# Designing a minibinder for a Stage 0 sporulation protein A homolog

The target is a Stage 0 sporulation protein A homolog from Eubacteriales.

Target sequence: MKIAICDDDKNELFRILSVLADYQTQRNIEFSYKPFDNSTELASNLLQEHYDIYLLDVVMPGLNGIELAKEIRSSDKAADIIFLTSSPEFAVESYTVKASNYLVKPV

Starting binder: SPEEEEAIIREQAARIYALMIINDREGAERVLDEAGITDERLRARIRERAARLAAEERRMIEEALDEIFINR

Structure prediction before any mutation:
Amino acid sequence: MKIAICDDDKNELFRILSVLADYQTQRNIEFSYKPFDNSTELASNLLQEHYDIYLLDVVMPGLNGIELAKEIRSSDKAADIIFLTSSPEFAVESYTVKASNYLVKPV
Amino acid sequence: SPEEEEAIIREQAARIYALMIINDREGAERVLDEAGITDERLRARIRERAARLAAEERRMIEEALDEIFINR
Repeated sequence: MKIAICDDDKNELFRILSVLADYQTQRNIEFSYKPFDNSTELASNLLQEHYDIYLLDVVMPGLNGIELAKEIRSSDKAADIIFLTSSPEFAVESYTVKASNYLVKPV
Repeated sequence: SPEEEEAIIREQAARIYALMIINDREGAERVLDEAGITDERLRARIRERAARLAAEERRMIEEALDEIFINR
């Protein structure tokens, strides 16, 4: 079980990594995780690695999160895709890539 | 004004809550110092907002993962 995280905001990326590390310990669940601060880097990495869960921001330079999810779905219909974003307006589009969840960051 | 104060709290809380999640309190205090926020009541409100935002985001992520790892 392997989790990819993609968010161009390094502070948010480190927040998510801290949550994952604590979750793994508190739930006693084994998984590995890999952060990406660049969506095109994750897209390129898909040629070499497979992930079971994707935690994606939506608004990113280059490939946005919806576009990145479409690339994931072109070769993987089973992976769980979770969006974690400040932007509520793309929630309907997340259905088209069969996202498992669309999480809007609190304000 | 109350509206201006809320805008400051929202903006500054968004800047510091990443630092608070990783327990970098000194970093969070430096952000507030650099913003010129010296009023301790306002600083305390900013920290409280940041802590609430951090806790809410953590819960959202954990619940989403529970649906995959536990409830499936």

Every structure and binding outcome here is computed rather than measured.

## Ala18→Leu, Arg58→Lys

Q: What's the verdict on the binder mutations Ala18→Leu and Arg58→Lys?

A: Neutral: predicted binding is about unchanged. On the binder's first helix, Leu18 adds target Arg15 to alanine's contact with Asn11. On its third, Lys58 preserves the positive charge and the salt bridge to target Asp22. The starting binder remains the reference, our best design so far.

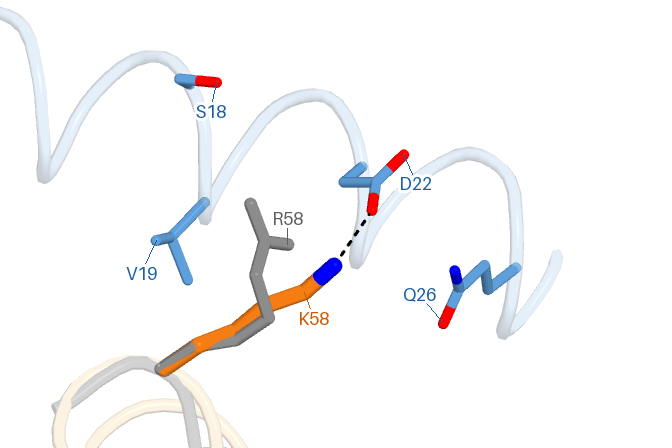
Arg58→Lys near target Val19 and Asp22, with the old side chain gray, the new one orange and target residues blue. These views use one predicted model apiece and draw its polar contacts as dashes; a bond that most other predictions lack is treated as absent in the text.

## Tyr17→Glu, Met60→Val, Ile61→Trp, Ile70→Tyr

Q: What is the expected outcome of these four mutations?

A: Probably diminished binding, so none is kept. Glu17 forms a salt bridge with target Arg15, and Tyr70 rests on target Ile29. Midway along the third helix, the shorter Val60 loses target Val104, while Trp61 extends beyond target Val19 and Leu84 to Ile16 and Leu55. Other third-helix contacts disappear, perhaps because tryptophan crowds the interface.

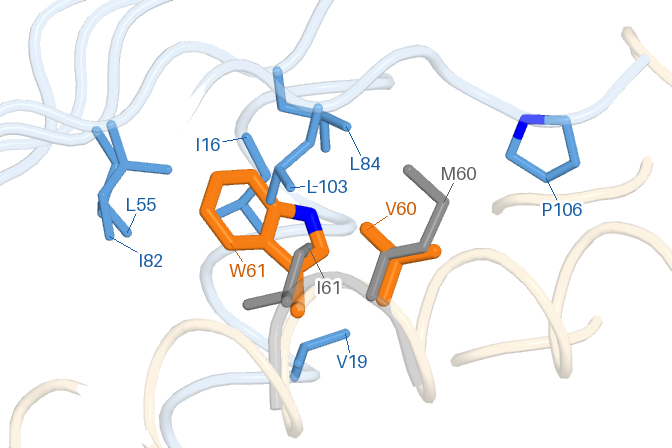
Ile61→Trp and Met60→Val near target Val19, Leu84 and Leu103.

## Ala18→His, Leu65→Met

Q: After Ala18→His and Leu65→Met, does the binder attach better?

A: No, it is predicted to attach about as before. His18 reaches target Arg15, as leucine did. Flexible Met65, on the third helix, adds target Leu20 to its Tyr23 contact, but binder Phe69 loses Tyr23. The reference stays.

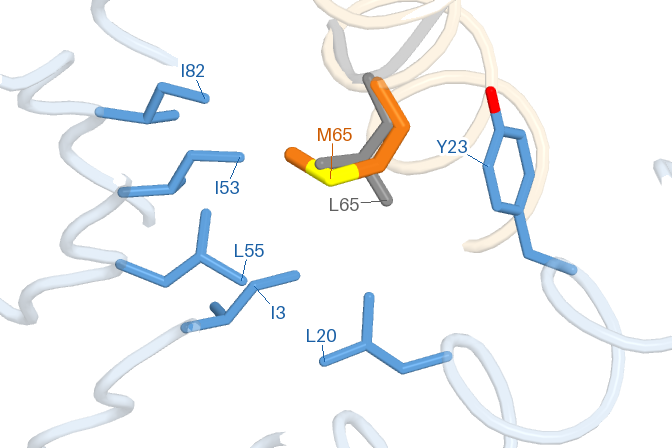
Leu65→Met beside target Leu20 and Tyr23.

## Arg52→Lys, Phe69→Leu

Q: Compared with the reference, do Arg52→Lys and Phe69→Leu improve binding?

A: No, modelled binding is on a par, and neither is kept. Binder Arg52 only grazed the target. Phe69, late in the third helix, covers a largely hydrophobic target patch: Met1, Ile3, Tyr23, Ile29, Phe31 and Ile53. Leucine retains Met1, Phe31 and Ile53, apparently enough.

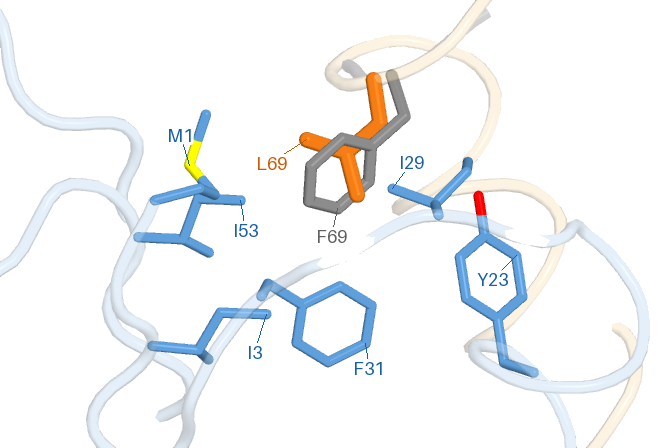
Phe69→Leu among target Met1, Phe31 and Ile53.

## Glu56→Phe, Ile61→Lys

Q: Are Glu56→Phe and Ile61→Lys bad news?

A: Yes, predicted binding suffers, and both are dropped. Phe56 lies against target Pro106, as glutamate did. Lys61 pairs with target Glu12, but binder Glu57 loses its salt bridge to target Arg15. Placing a charge against hydrophobic target Val19 and Leu84 may also be costly.

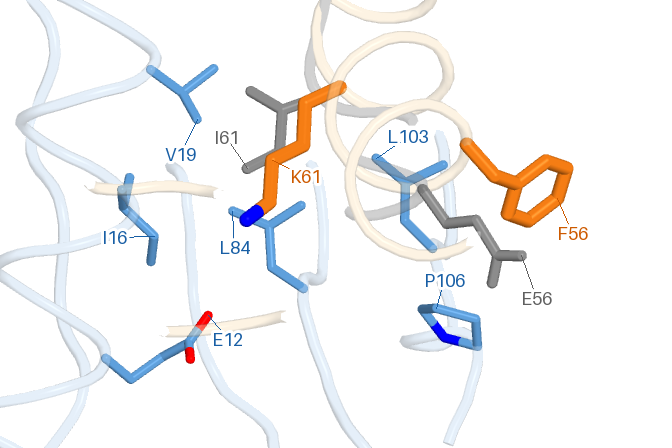
Ile61→Lys and Glu56→Phe near target Glu12, Val19 and Pro106.

## Glu48→Arg, Phe69→Ile

Q: Would Glu48→Arg and Phe69→Ile hurt how this binder sticks?

A: No, no real effect is expected. Third-helix position 48 makes no lasting target contact with either charge. Ile69 retains target Met1, Ile29 and Ile53, again suggesting that an aromatic ring is optional. The reference stands.

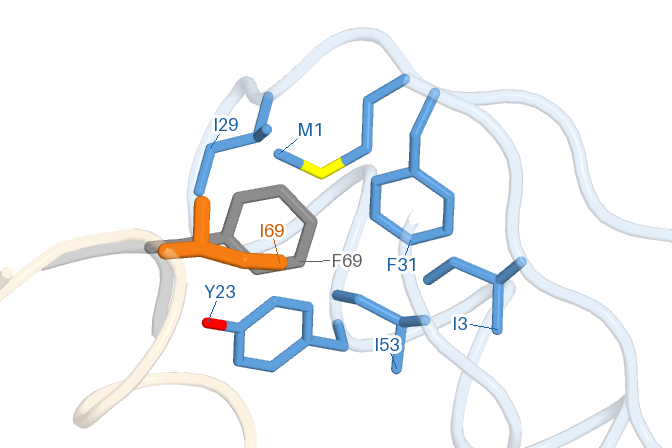
Phe69→Ile near target Met1, Ile29 and Ile53.

## Leu53→Met, Phe69→Ile

Q: What's the verdict on Leu53→Met with Phe69→Ile?

A: Neutral in the model, so neither is adopted. Binder Met53, similar to leucine in size and greasiness, still covers Pro106 and Val107 at the target's end. Ile69 repeats its previous contacts.

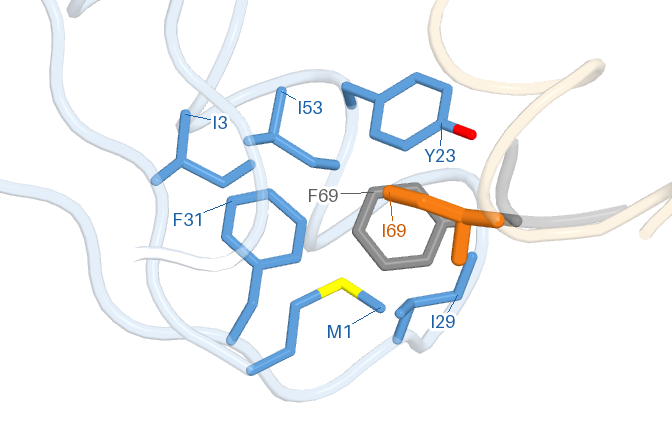
Phe69→Ile beside target Met1, Ile29 and Ile53.

## Glu57→Trp, Arg58→Lys, Ile61→Tyr, Asp66→Gln

Q: What should we expect from these four third-helix mutations?

A: Greatly diminished predicted binding, and they are discarded. The model cannot place this binder reliably, so its contacts are unknown. Removing the acids that paired with target Arg15 and Arg27 while adding two bulky rings plausibly spoils the fit.

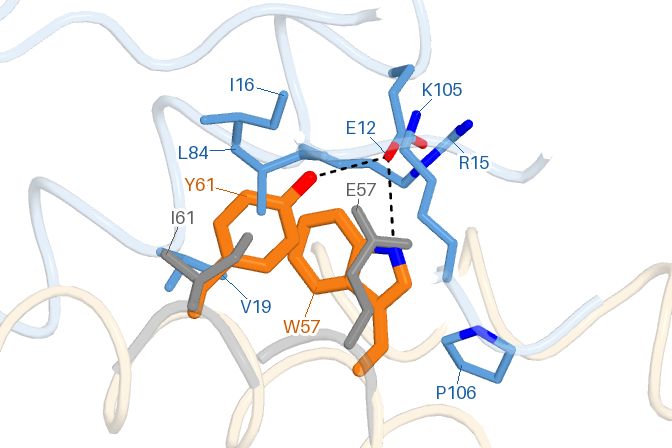
Glu57→Trp and Ile61→Tyr with target Arg15, Val19 and Leu84.

## Met60→Gln, Phe69→Ile

Q: After Met60→Gln and Phe69→Ile, does the binder attach better?

A: No, about as before, the model suggests. Gln60 trades methionine's packing on target Leu103 and Val104 for a hydrogen bond to the Val104 backbone, apparently an even exchange. Ile69 behaves as earlier, and the reference is unchanged.

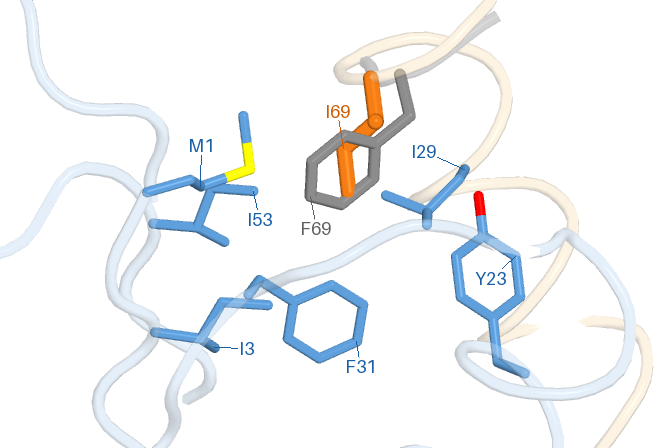
Phe69→Ile with target Met1, Ile29 and Ile53.

## Ile22→Met, Glu57→Asp

Q: Do Ile22→Met and Glu57→Asp improve on the reference?

A: Yes, predicted binding improves, and this design becomes the reference. On the first helix, Met22 reaches target Phe14 and Arg15, where isoleucine had no lasting contact. The shorter Asp57 keeps the salt bridge to target Arg15 without glutamate's close approach to negatively charged target Glu12. Added packing, reduced repulsion or both may be responsible.

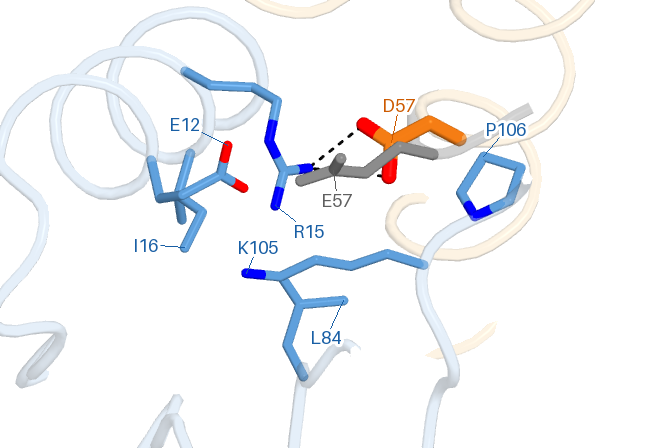
Glu57→Asp near target Glu12 and Arg15.

## Ala18→Thr, Leu53→Phe, Glu56→Pro, Arg58→Lys

Q: Is this set bad news for binding?

A: Yes, predicted binding suffers badly, and it is set aside. Thr18 hydrogen-bonds to the backbone of target Asn11, and Lys58 keeps its salt bridge. But Phe53 loses target Pro106 and Val107, and binder Met22 loses target Arg15. Pro56 still touches target Pro106, yet proline lacks a backbone hydrogen-bond donor and may distort the third helix.

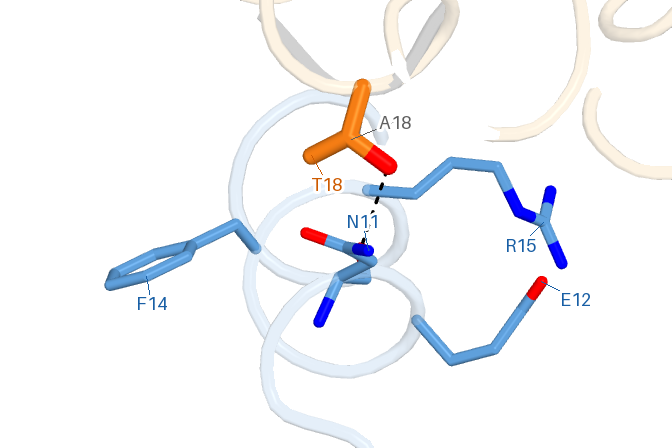
Ala18→Thr near target Asn11 and Phe14, with the old binder laid onto the new pose.

## Leu19→Tyr, Met60→Arg

Q: Would Leu19→Tyr and Met60→Arg hurt?

A: No, they are predicted to help, and both enter the reference. First-helix Tyr19 just brushes target Asn11. Arg60 replaces hydrophobic packing with a hydrogen bond to the target's Val104 backbone, and binder Ala64 now meets target Asn101. Glutamine made that hydrogen bond without a predicted gain, so the contacts don't fully explain this result.

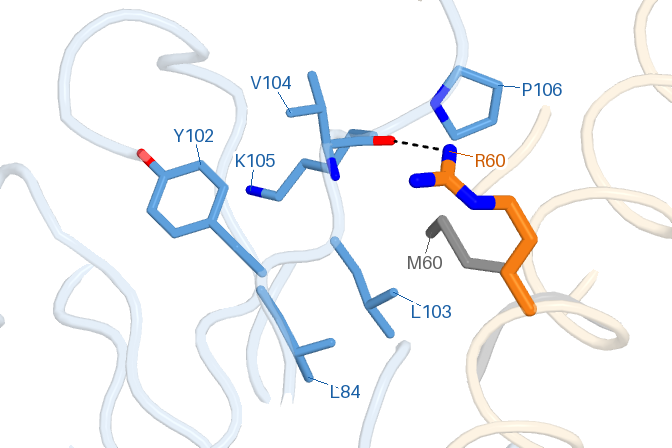
Met60→Arg beside target Leu103 and Val104.

## Tyr17→Leu, Tyr19→Asp, Asp57→Ser, Glu62→His

Q: What's the verdict on these four?

A: Strongly unfavourable, with much weaker predicted binding; none is kept. Leu17 loses target Arg15 and Pro106, and Asp19 brings negative charge close to target Asp9 and Glu12. Ser57 offers target Arg15 only a hydrogen bond in place of a salt bridge. His62 gains a hydrogen bond to the target's Val19 backbone, seemingly too little compensation.

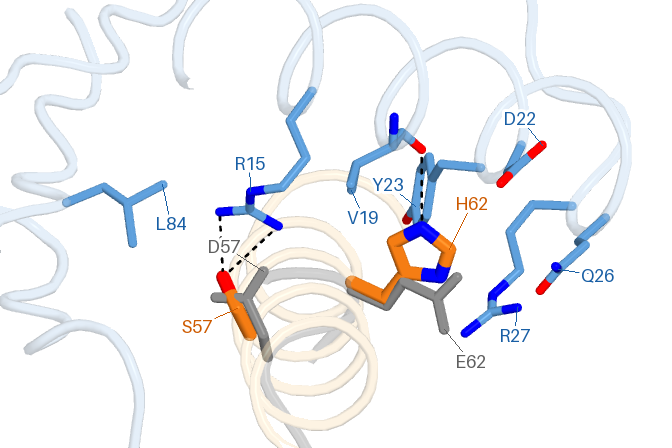
Glu62→His and Asp57→Ser near target Arg15, Val19 and Tyr23.

## Arg60→Trp, Glu62→Tyr

Q: What is the expected outcome of Arg60→Trp and Glu62→Tyr?

A: Probably much diminished binding, so the reference holds. Trp60 touches target Leu84, Leu103, Lys105 and Pro106 but gives up the backbone hydrogen bond. Tyr62 spreads from target Tyr23 to its neighbours. Meanwhile, binder Ala18 and Ile21 lose target Arg15, suggesting that the rings shift the whole binder. Touching more residues need not mean fitting better.

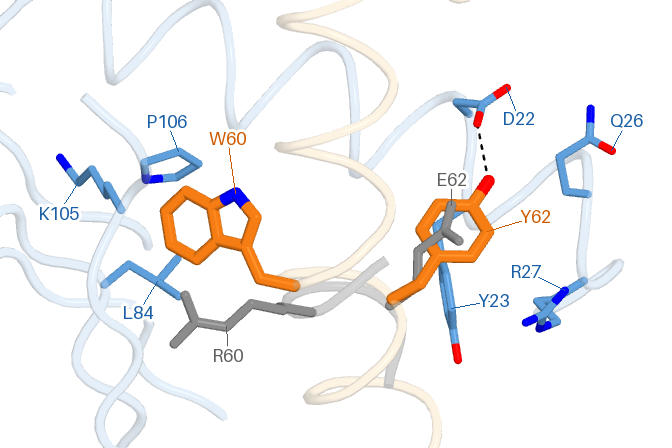
Glu62→Tyr and Arg60→Trp near target Tyr23, Leu84 and Pro106.

## Ala64→Lys, Arg72→Trp

Q: After Ala64→Lys and Arg72→Trp, does the binder attach better?

A: No, it is predicted to attach far less well, and both are dropped. Third-helix Lys64 puts a long, charged side chain against target Asn101 and Leu103, where alanine may fit more easily. At the binder's tail, Trp72 exchanges the salt bridge with target Asp80 for packing on Met1 and Asp52. Either could be costly.

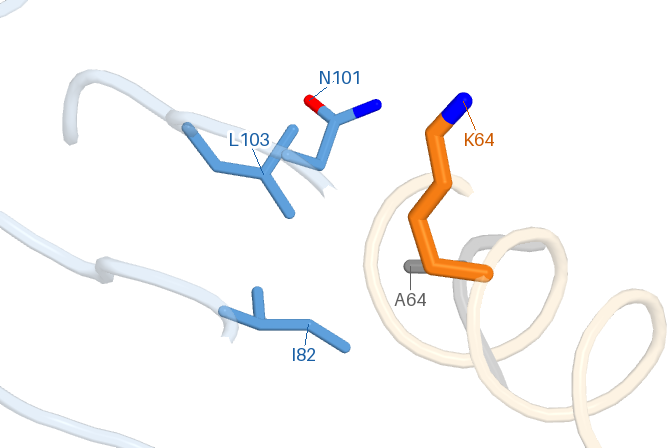
Ala64→Lys near target Ile82, Asn101 and Leu103.

## Tyr19→Phe, Phe69→Tyr

Q: Do Tyr19→Phe and Phe69→Tyr improve on the reference?

A: No, computed binding declines, so neither stays. Phe19 loses a faint contact with target Asn11. Tyr69 retains only Met1 and Ile29 of the target's hydrophobic patch. Since smaller nonpolar residues were tolerated here, the polar hydroxyl is a plausible culprit.

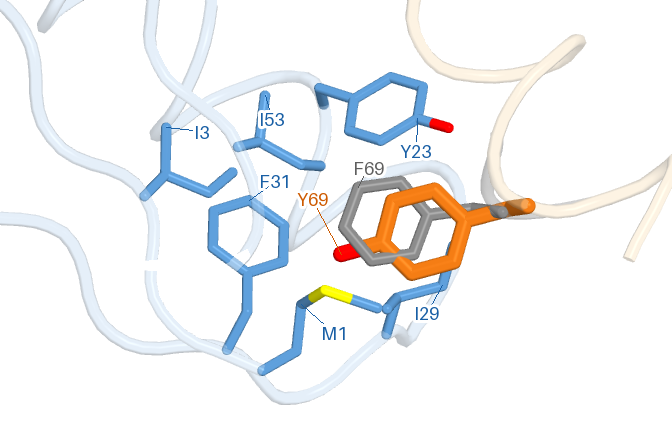
Phe69→Tyr near target Met1, Ile29 and Ile53.

## Tyr17→Glu, Ala18→Ser, Ile21→Val, Arg58→Lys

Q: Is this combination bad news?

A: No, good news: predicted binding rises, and all four join the reference. Glu17 trades tyrosine's packing for a salt bridge to target Lys105, and Ser18 hydrogen-bonds to target Glu12 and Lys105. Val21 keeps target Arg15, while Lys58 holds target Asp22 and touches Val19. The new polar network may explain the gain, though no mutation was tested alone, and Glu17 also appeared in a design with weaker predicted binding.

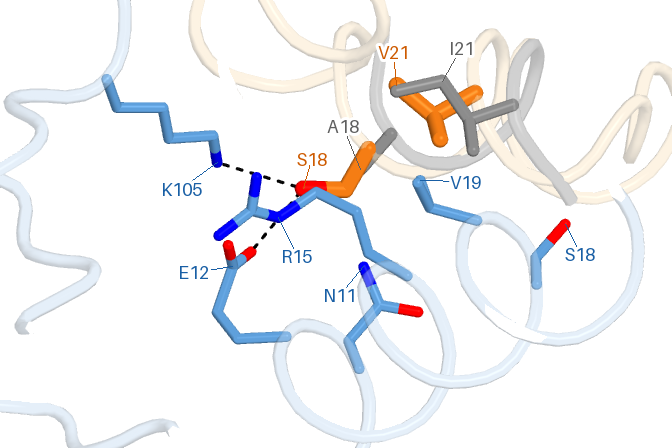
Ala18→Ser and Ile21→Val near target Glu12, Arg15 and Lys105.

## Leu65→Asn, Phe69→Arg

Q: Would Leu65→Asn and Phe69→Arg hurt?

A: Yes, they are predicted to hurt badly, and are discarded. No dependable binding arrangement emerges. Leu65 lay on target Tyr23 and Phe69 covered the hydrophobic patch, so a polar and a charged replacement likely remove an anchor.

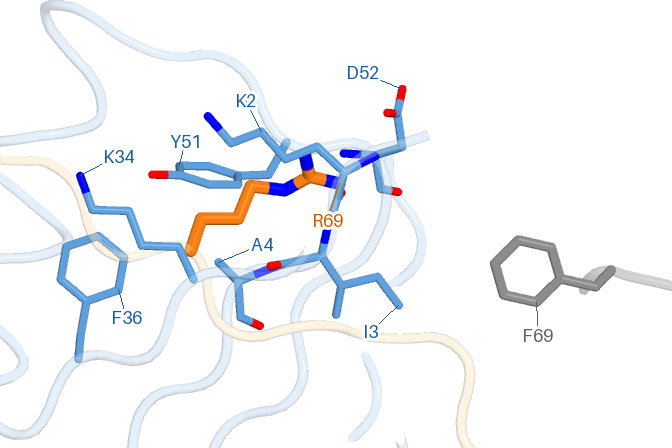
Phe69→Arg with target Lys2, Ile3 and Asp52, the variant laid onto the earlier design's pose.

## Leu53→Ala, Ile70→Phe

Q: What's the verdict on Leu53→Ala and Ile70→Phe?

A: Strongly unfavourable in the model, and the reference stays. Ala53 loses target Val107 and scarcely reaches Pro106. Phe70 settles on target Arg27 and Ile29, which isoleucine only brushed, but binder Ser18 loses its hydrogen bond to target Lys105. Shrinking position 53 may loosen that end of the interface.

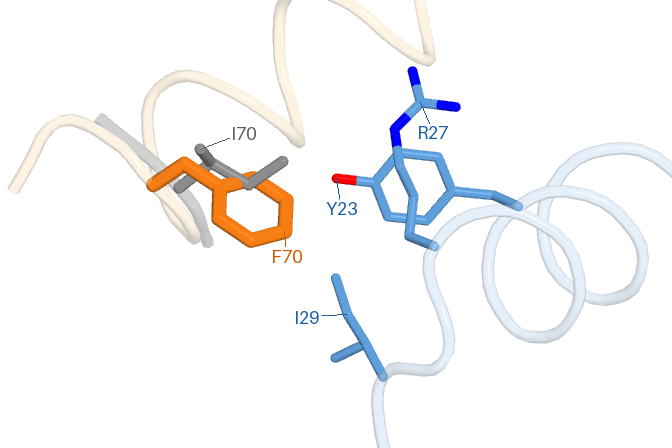
Ile70→Phe near target Tyr23, Arg27 and Ile29.

## What this target wants from a binder

The best design carries Tyr17→Glu, Ala18→Ser, Leu19→Tyr, Ile21→Val, Ile22→Met, Glu57→Asp, Arg58→Lys and Met60→Arg. Its interface is modelled confidently, and its predicted binding is far better than the starting binder's.

Final binder: SPEEEEAIIREQAARIESYMVMNDREGAERVLDEAGITDERLRARIRERAARLAAEDKRRIEEALDEIFINR

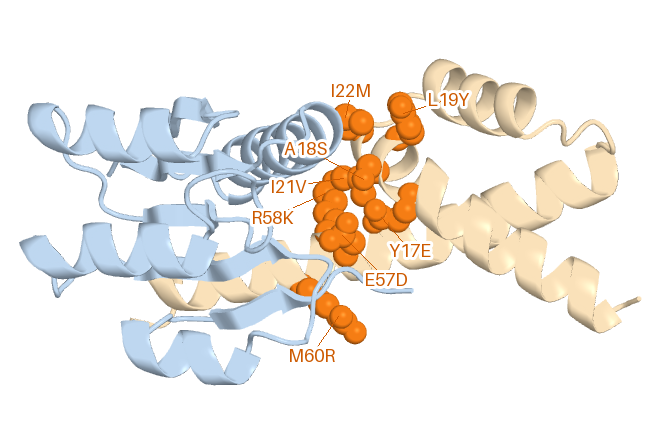
The final complex, with the target pale blue, the binder pale orange and side chains that differ from the start as orange spheres.

The predictions favor hydrophobic side chains along the binder's third helix: leucine or methionine at 53 and 65, isoleucine at 61, and phenylalanine, leucine or isoleucine at 69. On the first helix, they favor Met22 reaching target Phe14 and Arg15.

Around these, they favor matched polar partners: binder Asp57 for target Arg15, a positive residue at 58 for Asp22, Asp66 for Arg27, Arg72 for Asp80, Arg60 for the Val104 backbone, and Glu17 and Ser18 for Lys105.

Because mutations came in groups, the warnings are inferences. The predictions argue against large rings at binder positions 60 to 62, polar groups at 65 and 69, lysine at 61 or 64, proline within the third helix, alanine or phenylalanine at 53, and an acid at 19 facing the target's own acids.